Scientist: How does a nanobody grip a largely helical surface where greasy side chains lie beside lysines, arginines and acids? The target is a winged helix-turn-helix transcriptional regulator from a Xanthomonadales bacterium.

Target sequence: MYRIFIYRISTKNEFILNMVMSKAKDKRAARYFKALGHPVRIQIVRQLNDYGACFGGDISSQLPVAPSTTSQHLKILKDAGVITGTIDGPRRCYCIRKEALLDLKDWLKTL

Starting nanobody: EVQLVESGGGLVQAGGSLRLSCVASGIAVRTESLAWYRQPPGNERDWVATIVDGLTIYADSVKGRFTVSRDNAKNTLYLQMNSLEPEDTATYYCWDYDYGIWGQGTLVTVSS

A model of the two together, with the target as the first chain:
């Protein structure tokens, strides 16, 4: 029943929804690209991806930057939604937000 | 990180009303484009309504019965549901187009 009603949504509504979704995808991609636009943040994402799970340690020992700089980079990635979890304190557990990478992958396919 | 939390669901008799809330939280969250979806038991998630830049659009099945509004100061999206029917029984989800995230949902049950 509901699928039939959704199919009968007016052509105007479908057009508006497609425009909203297309604009939103561009905005999300721009946010992700801005967050990834730094060599250290690319290294962080690559290391977390290779690890394949939520990382419970201090990643700064694996990076060519100081711990305070590492914290700034992690915050940029988290605020953009590229990574998720707890990046501070004794109970760190942070990982790649897979939805963000899928969004970027899908966005690139539209080019 | 941005999170969406829906609330206000419950059991209501046919013809009744409910108001759902979706609170967005996170760093300096300003949500411009939001939607309500619903998933009836055993079915796929269906679009209900969207608000974008002050424009609201509704699925034909709810037009005239449901009203979307929002309070930007509270980062809250509302869904006022009137003249509820048993076919409106579903888990209602909030969707943020800008961040690409779903809420966890709130269950609405409409008894005949």
């Amino acid at each position: 029943m509901y699928r039939i009603f959704i199919y009968r949504i007016s052509t105007k509504n479908e057009f508006i929804l497609n425009m909203v979704m297309s604009k939103a995808k561009d905005k999300r991609a721009a946010r992700y690209f801005k967050a990834l636009g730094h060599p250290v943040r690319i290294q962080i994402v690559r290391q977390l991806n290779d690890y394949g799970a939520c990382f419970g340690g201090d990643i700064s020992s694996q990076l060519p930057v100081a711990p305070s700089t590492t914290s700034q980079h992690l915050k940029i990635l988290k605020d953009a939604g590229v990574i998720t979890g707890t990046i501070d304190g004794p109970r760190r557990c942070y990982c790649i937000r897979k939805e963000a990478l899928l969004d970027l992958k899908d966005w690139l396919k539209t080019l | 990180e941005v999170q969406l939390v829906e609330s206000g669901g419950g059991l209501v008799q046919a013809g009744g009303s409910l108001r759902l809330s979706c609170v967005a939280s996170g760093i300096a969250v300003r949500t411009e484009s939001l939607a309500w979806y619903r998933q009836p038991p055993g079915n796929e998630r269906d679009w209900v309504a969207t608000i974008v830049d002050g424009l609201t659009i509704y699925a034909d099945s709810v037009k005239g019965r449901f009203t979307v509004s929002r309070d930007n100061a509270k980062n809250t999206l509302y869904l006022q549901m009137n003249s509820l029917e048993p076919e409106d029984t579903a888990t209602y989800y909030c969707w943020d187009y800008d961040y690409g995230i779903w809420g966890q949902g709130t269950l609405v049950t409409v008894s005949s």

Colleague: The structures and outcomes here all come from computer prediction, with no binding measured. Numbering runs sequentially along each chain, without an antibody scheme. Initially, the binder's CDR2 loop covers target I16, L17 and V20, while CDR3 reaches from target V20 and M21 to the basic K27, R28 and R31. Each mutant is built on, and compared with, the best design so far, the incumbent.

Scientist: What does Y97R+D98Q do in CDR3?

Colleague: Binder Y97 rests on target V20 and M21, and D98 forms a salt bridge with target K27. They also make backbone hydrogen bonds to target R28 and R31, respectively. Predicted binding is greatly reduced, and no reliable pose emerges. Losing a ring and an acid while adding positive charge near a basic patch probably hurts, though the replacements cannot be judged separately.

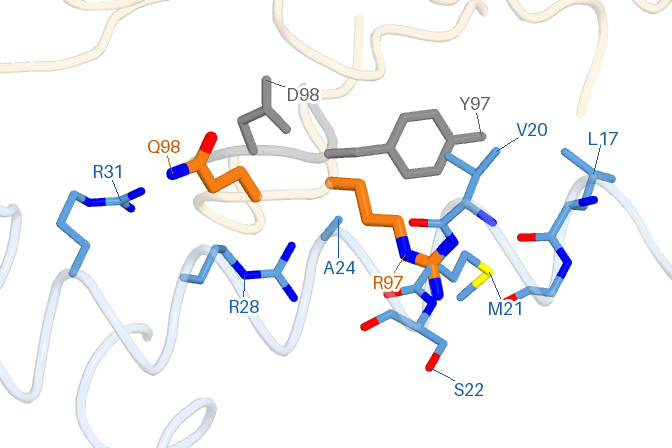
Y97R+D98Q overlaid on the earlier pose, with old side chains gray, new ones orange, and target residues, including V20, M21 and R28, blue. Dashes in these pictures mark polar contacts in a single prediction; only those that persist from model to model count as bonds in the text.

Scientist: And I101V, further along that loop?

Colleague: Binder I101 only grazes target R97. Predicted binding is essentially unchanged, so the incumbent stays. Valine grazes the same residue, suggesting that the missing methyl group contributes little. Elsewhere, binder L55 loses contact with target I16.

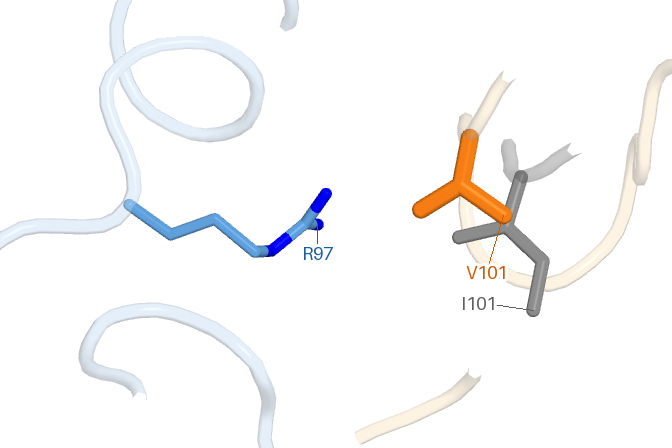
I101V beside target R97.

Scientist: What about L55M+Y99D?

Colleague: L55 in CDR2 touches target I16, and Y99 in CDR3 lies against target R31. This pair reduces predicted binding and leaves the binder's placement uncertain. An acid might seem a natural partner for arginine, but a ring can lie along its flat charged group and hydrocarbon stem. Losing that may be the cost, although methionine could also contribute.

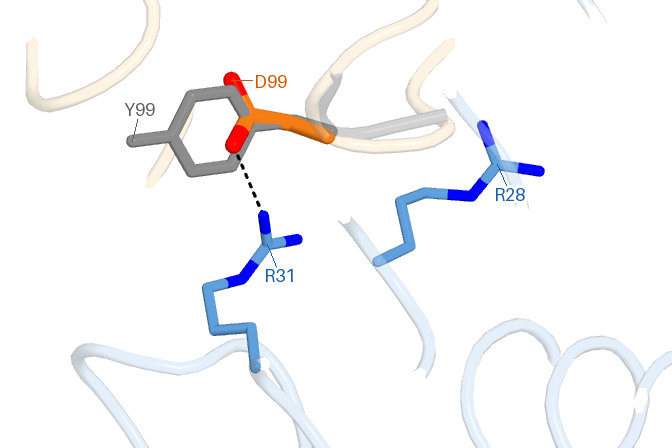
Y99D with target R28 and R31.

Scientist: How does S33I fare in CDR1?

Colleague: The serine sits at the edge of contact with target V20. Predicted binding is reduced. There is no dependable pose to explain why, but a bulky, branched side chain may not fit there.

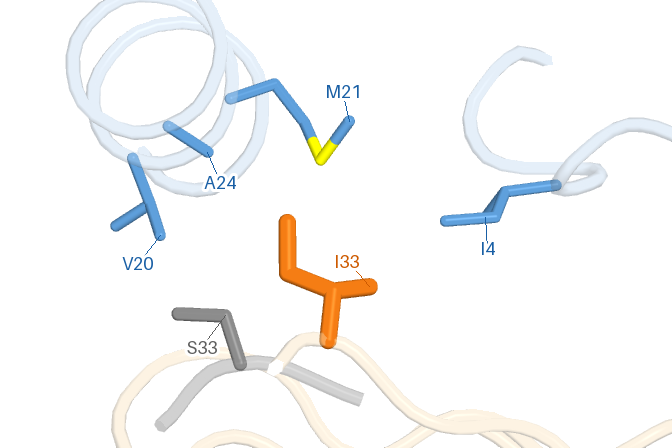
S33I with target I4, V20, M21 and A24.

Scientist: What happens with G100W?

Colleague: This CDR3 glycine just brushes target R28 and R97. The mutant leaves predicted binding about the same and is not kept. The pose shifts, and tryptophan meets target Y2, R28, E99 and D103. The rearrangement may offset whatever the added contact offers.

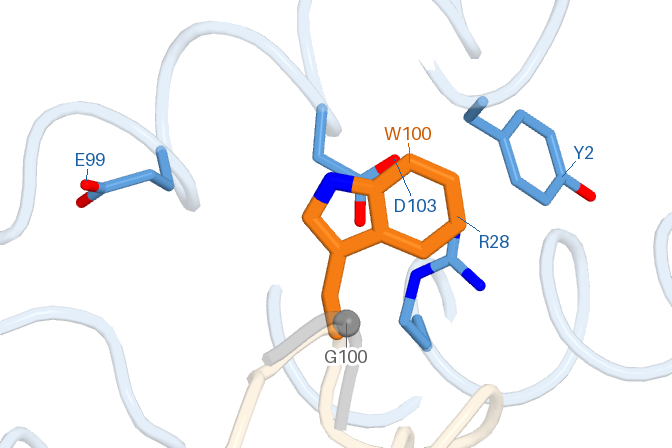
G100W with target Y2, R28, E99 and D103.

Scientist: And L55I+I57T, both in CDR2?

Colleague: Both original residues touch target I16, and I57 also covers target L17. Here predicted binding is sharply reduced, with no trustworthy pose. Threonine is smaller and more polar than isoleucine, so it plausibly covers that greasy patch poorly, but the altered branching at binder position 55 may share the blame.

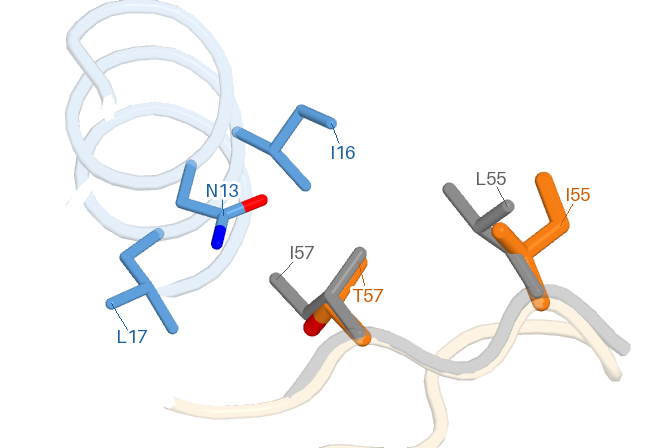
L55I+I57T overlaid on the earlier pose, with target N13, I16 and L17.

Scientist: What does I27R do?

Colleague: I27 in CDR1 makes only glancing contact with target K75 and D79. Predicted binding is effectively unchanged, and isoleucine stays. Arginine forms a salt bridge with target D79 but also approaches the positive K75, so attraction and repulsion may cancel. Meanwhile, binder E1 gains a hydrogen bond to the backbone of target G85, and binder D98 loses its bridge to target K27.

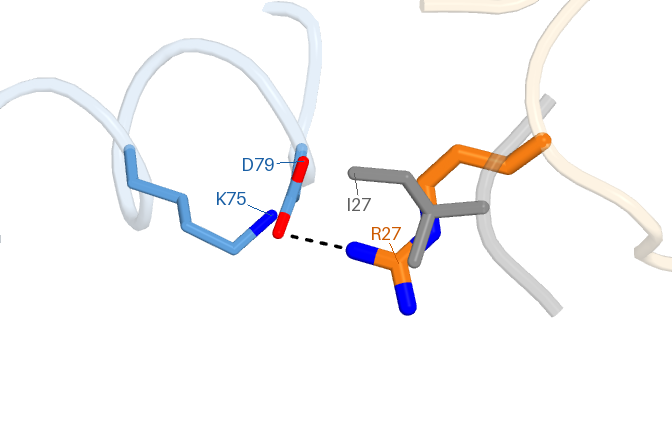
I27R with target K75 and D79.

Scientist: How about I57L+Y97F?

Colleague: Binder I57 covers target I16 and L17, while binder Y97 sits on V20 and M21 and has its backbone bond to R28. The result is reduced predicted binding, without a well-defined pose. Both replacements are hydrophobic, so the shape of isoleucine or the hydroxyl of tyrosine may matter, or both.

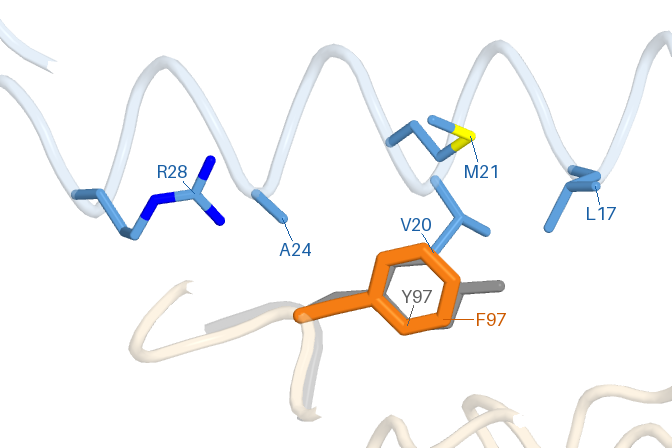
Y97F with target L17, V20, M21, A24 and R28.

Scientist: And I57N+Y58E?

Colleague: Next to binder I57, on its patch of target I16 and L17, CDR2 residue Y58 makes a backbone hydrogen bond to target N13. Predicted binding is greatly reduced, and the binder cannot be placed reliably. A polar amide is probably a poor cover for those hydrocarbons, though the new acid could also be costly.

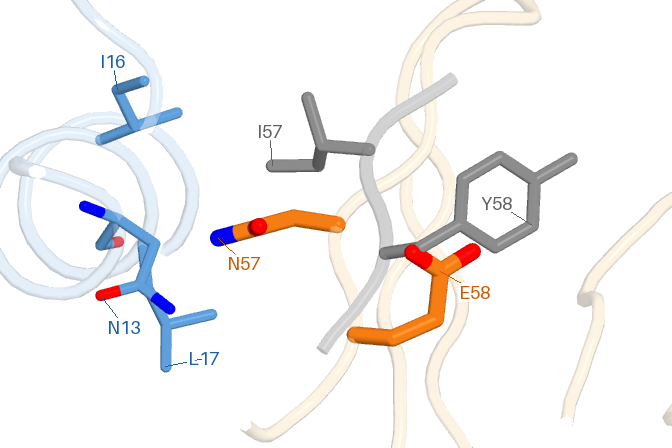
I57N+Y58E with target N13, I16 and L17.

Scientist: What comes of Y99W+G100N?

Colleague: Binder Y99 leans on target R31, and G100 scarcely reaches target R28 and R97. Predicted binding is improved, making this the new incumbent. Tryptophan keeps the contact with target R31, extends to A80 and G81, and makes a backbone hydrogen bond to R97. Asparagine lies against target R28 and D103, hydrogen bonding to the latter. Binder W95 also gains contact with target M21, while the bridge from binder D98 to target K27 is lost. Broader coverage probably helps, but this pair alone cannot assign the credit.

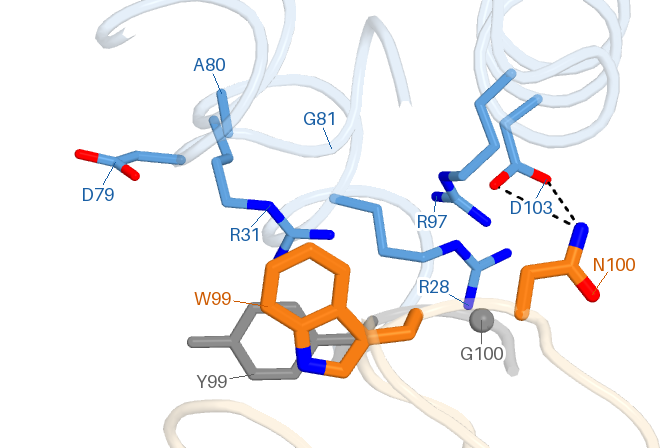
Y99W+G100N with target residues including R28, R31, A80, G81, R97 and D103.

Scientist: What does N100A do to that design?

Colleague: It removes the amide that sits against target R28 and bonds to D103. There is no appreciable change in predicted binding, so asparagine is retained. Alanine still touches target R28. Binder D98 regains its salt bridge, while binder W95 and W99 lose target M21 and G81, respectively. The bond to D103 thus seems dispensable, which points toward tryptophan as the likelier source of the preceding gain.

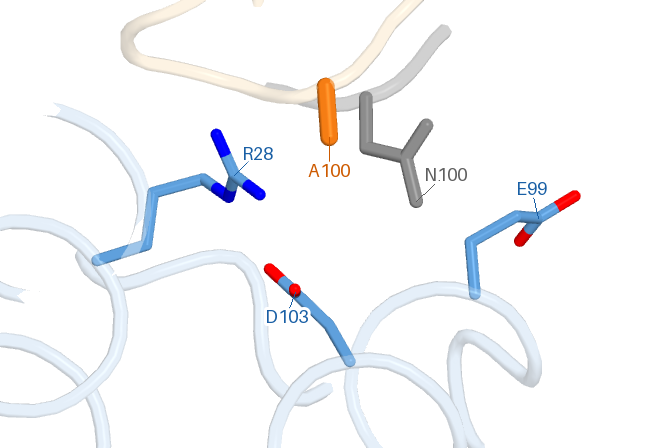
N100A with target R28, E99 and D103.

Scientist: And V52I+N100F?

Colleague: V52 in CDR2 touches target V20, and binder N100 engages target R28 and D103. Together the replacements reduce predicted binding severely, and no credible pose results. Crowding is conceivable, but position 100 tolerates tryptophan in the starting design, so size alone is an inadequate explanation.

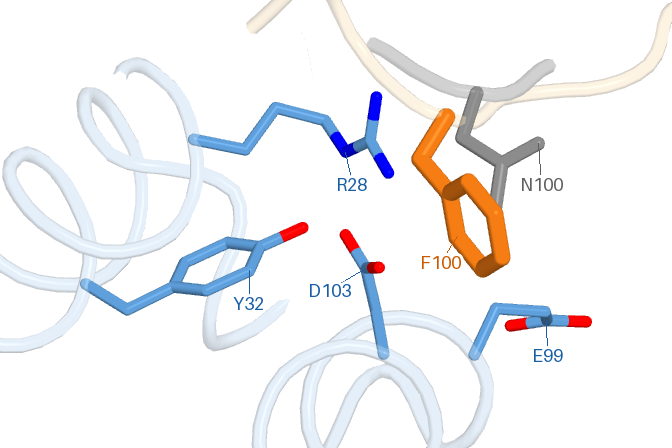
N100F with target R28, Y32, E99 and D103.

Scientist: What about I57L+N100R?

Colleague: In the incumbent, binder I57 contacts target I16, and N100 meets target R28 and D103. Predicted binding is reduced. Leucine still touches I16, and arginine bridges to D103 but presses against the positive R28. The pose shifts, with binder W95 losing target M21 and binder Y97 losing target A24. Repulsion may contribute, yet I57L also appears in an earlier mutant with reduced predicted binding.

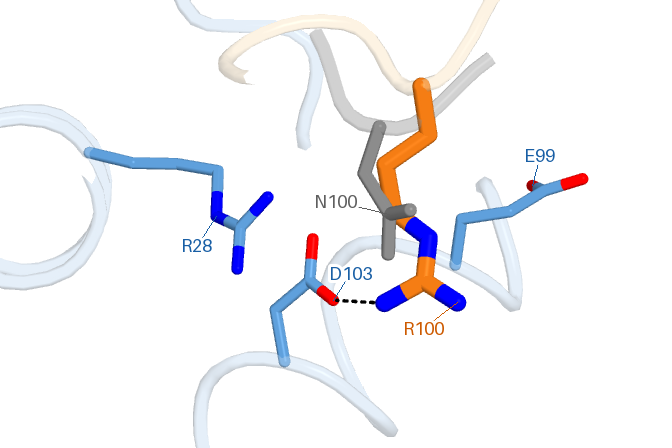
N100R with target R28, E99 and D103.

Scientist: How does V52F fare?

Colleague: The valine rests against target V20. This replacement improves predicted binding and is carried forward. Phenylalanine keeps target V20 and adds K23 and A24. As the sole change it earns the credit, probably because its ring spans more of the helix surface.

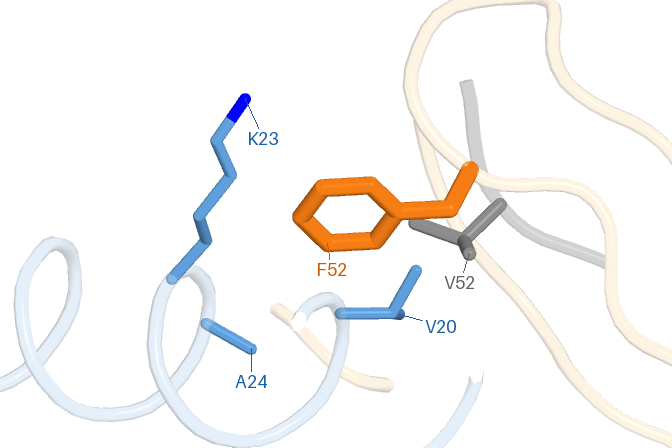
V52F with target V20, K23 and A24.

Scientist: And A28E+Y58F?

Colleague: Binder A28 in CDR1 has no consistent target contact, and Y58 has its backbone bond to target N13. Predicted binding is improved, and both replacements join the incumbent. Glutamate finds no steady partner either, and phenylalanine keeps the backbone bond, so their own contacts do not explain the gain. The effect may be indirect: binder E1 gains a hydrogen bond to target T84, binder T50 meets target L17, and binder F52 gains target I16 while losing K23.

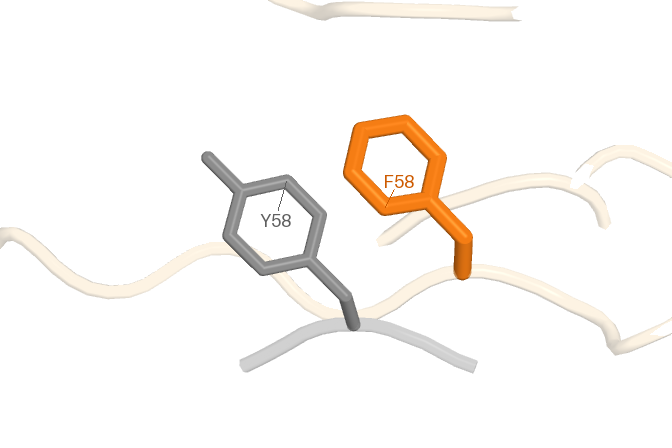
Y58F, with no target residue near enough to be drawn.

Scientist: What does Y97F+D98G do?

Colleague: Binder Y97 covers target V20, M21 and A24, and D98 pairs with target K27. With this mutant, predicted binding is reduced. Phenylalanine keeps the ring contacts, and the backbone bonds to target R28 and R31 survive, but the salt bridge disappears. That loss may matter, although earlier designs lose the bridge without a net penalty. Glycine's flexibility or the missing tyrosine hydroxyl could also be responsible.

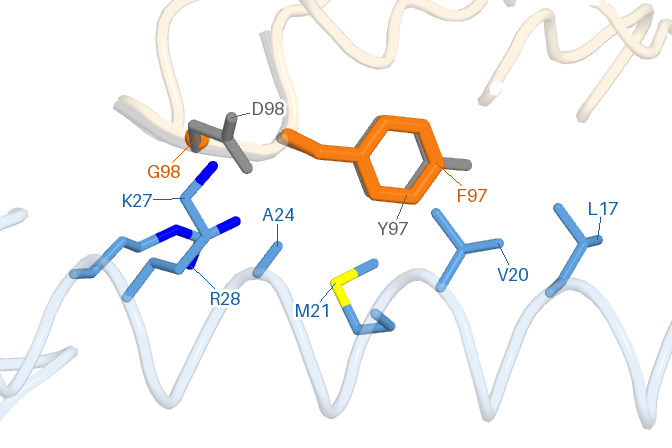
Y97F+D98G with target residues including V20, M21, A24, K27 and R28.

Scientist: Which design is best overall?

Colleague: The one carrying A28E+V52F+Y58F+Y99W+G100N. Its predicted binding is greatly improved over the start, with moderate confidence in the modelled interface.

Final sequence: EVQLVESGGGLVQAGGSLRLSCVASGIEVRTESLAWYRQPPGNERDWVATIFDGLTIFADSVKGRFTVSRDNAKNTLYLQMNSLEPEDTATYYCWDYDWNIWGQGTLVTVSS

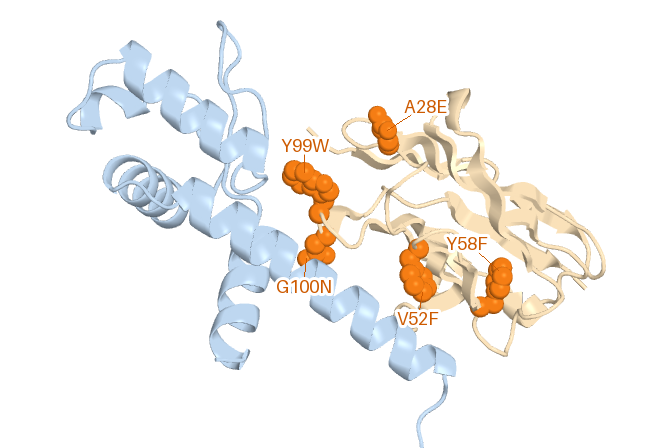
The whole final complex, with the target pale blue, the binder pale orange, and side chains that differ from the start as orange spheres.

Scientist: So what does this target want from a binder?

Colleague: The predictions favor well-fitted hydrophobic cover for the target helix running through I16 to A24. In the final model, binder F52 lies on target I16, M19 and V20, and binder I57 on I16 and L17. Binder Y97 covers target V20, M21 and A24, with support nearby from binder W47, T50 and W95. At the basic patch, they favor keeping binder D98 opposite target K27, and a broad aromatic at binder position 99 against target R31 and A80. Backbone hydrogen bonds tie CDR3 to target R28, R31 and R97. Binder position 100 accepts asparagine or alanine, while E28 and F58 are favored as a pair for unclear reasons.

The predictions argue against polar replacements at binder position 57, charges in place of the rings at 97 and 99, and isoleucine at 33. Even the conservative I57L and Y97F deserve caution, though, like most of these warnings, that rests on paired replacements. Extra contact is no guarantee of improved predicted binding, especially when a new salt bridge also brings like charges together.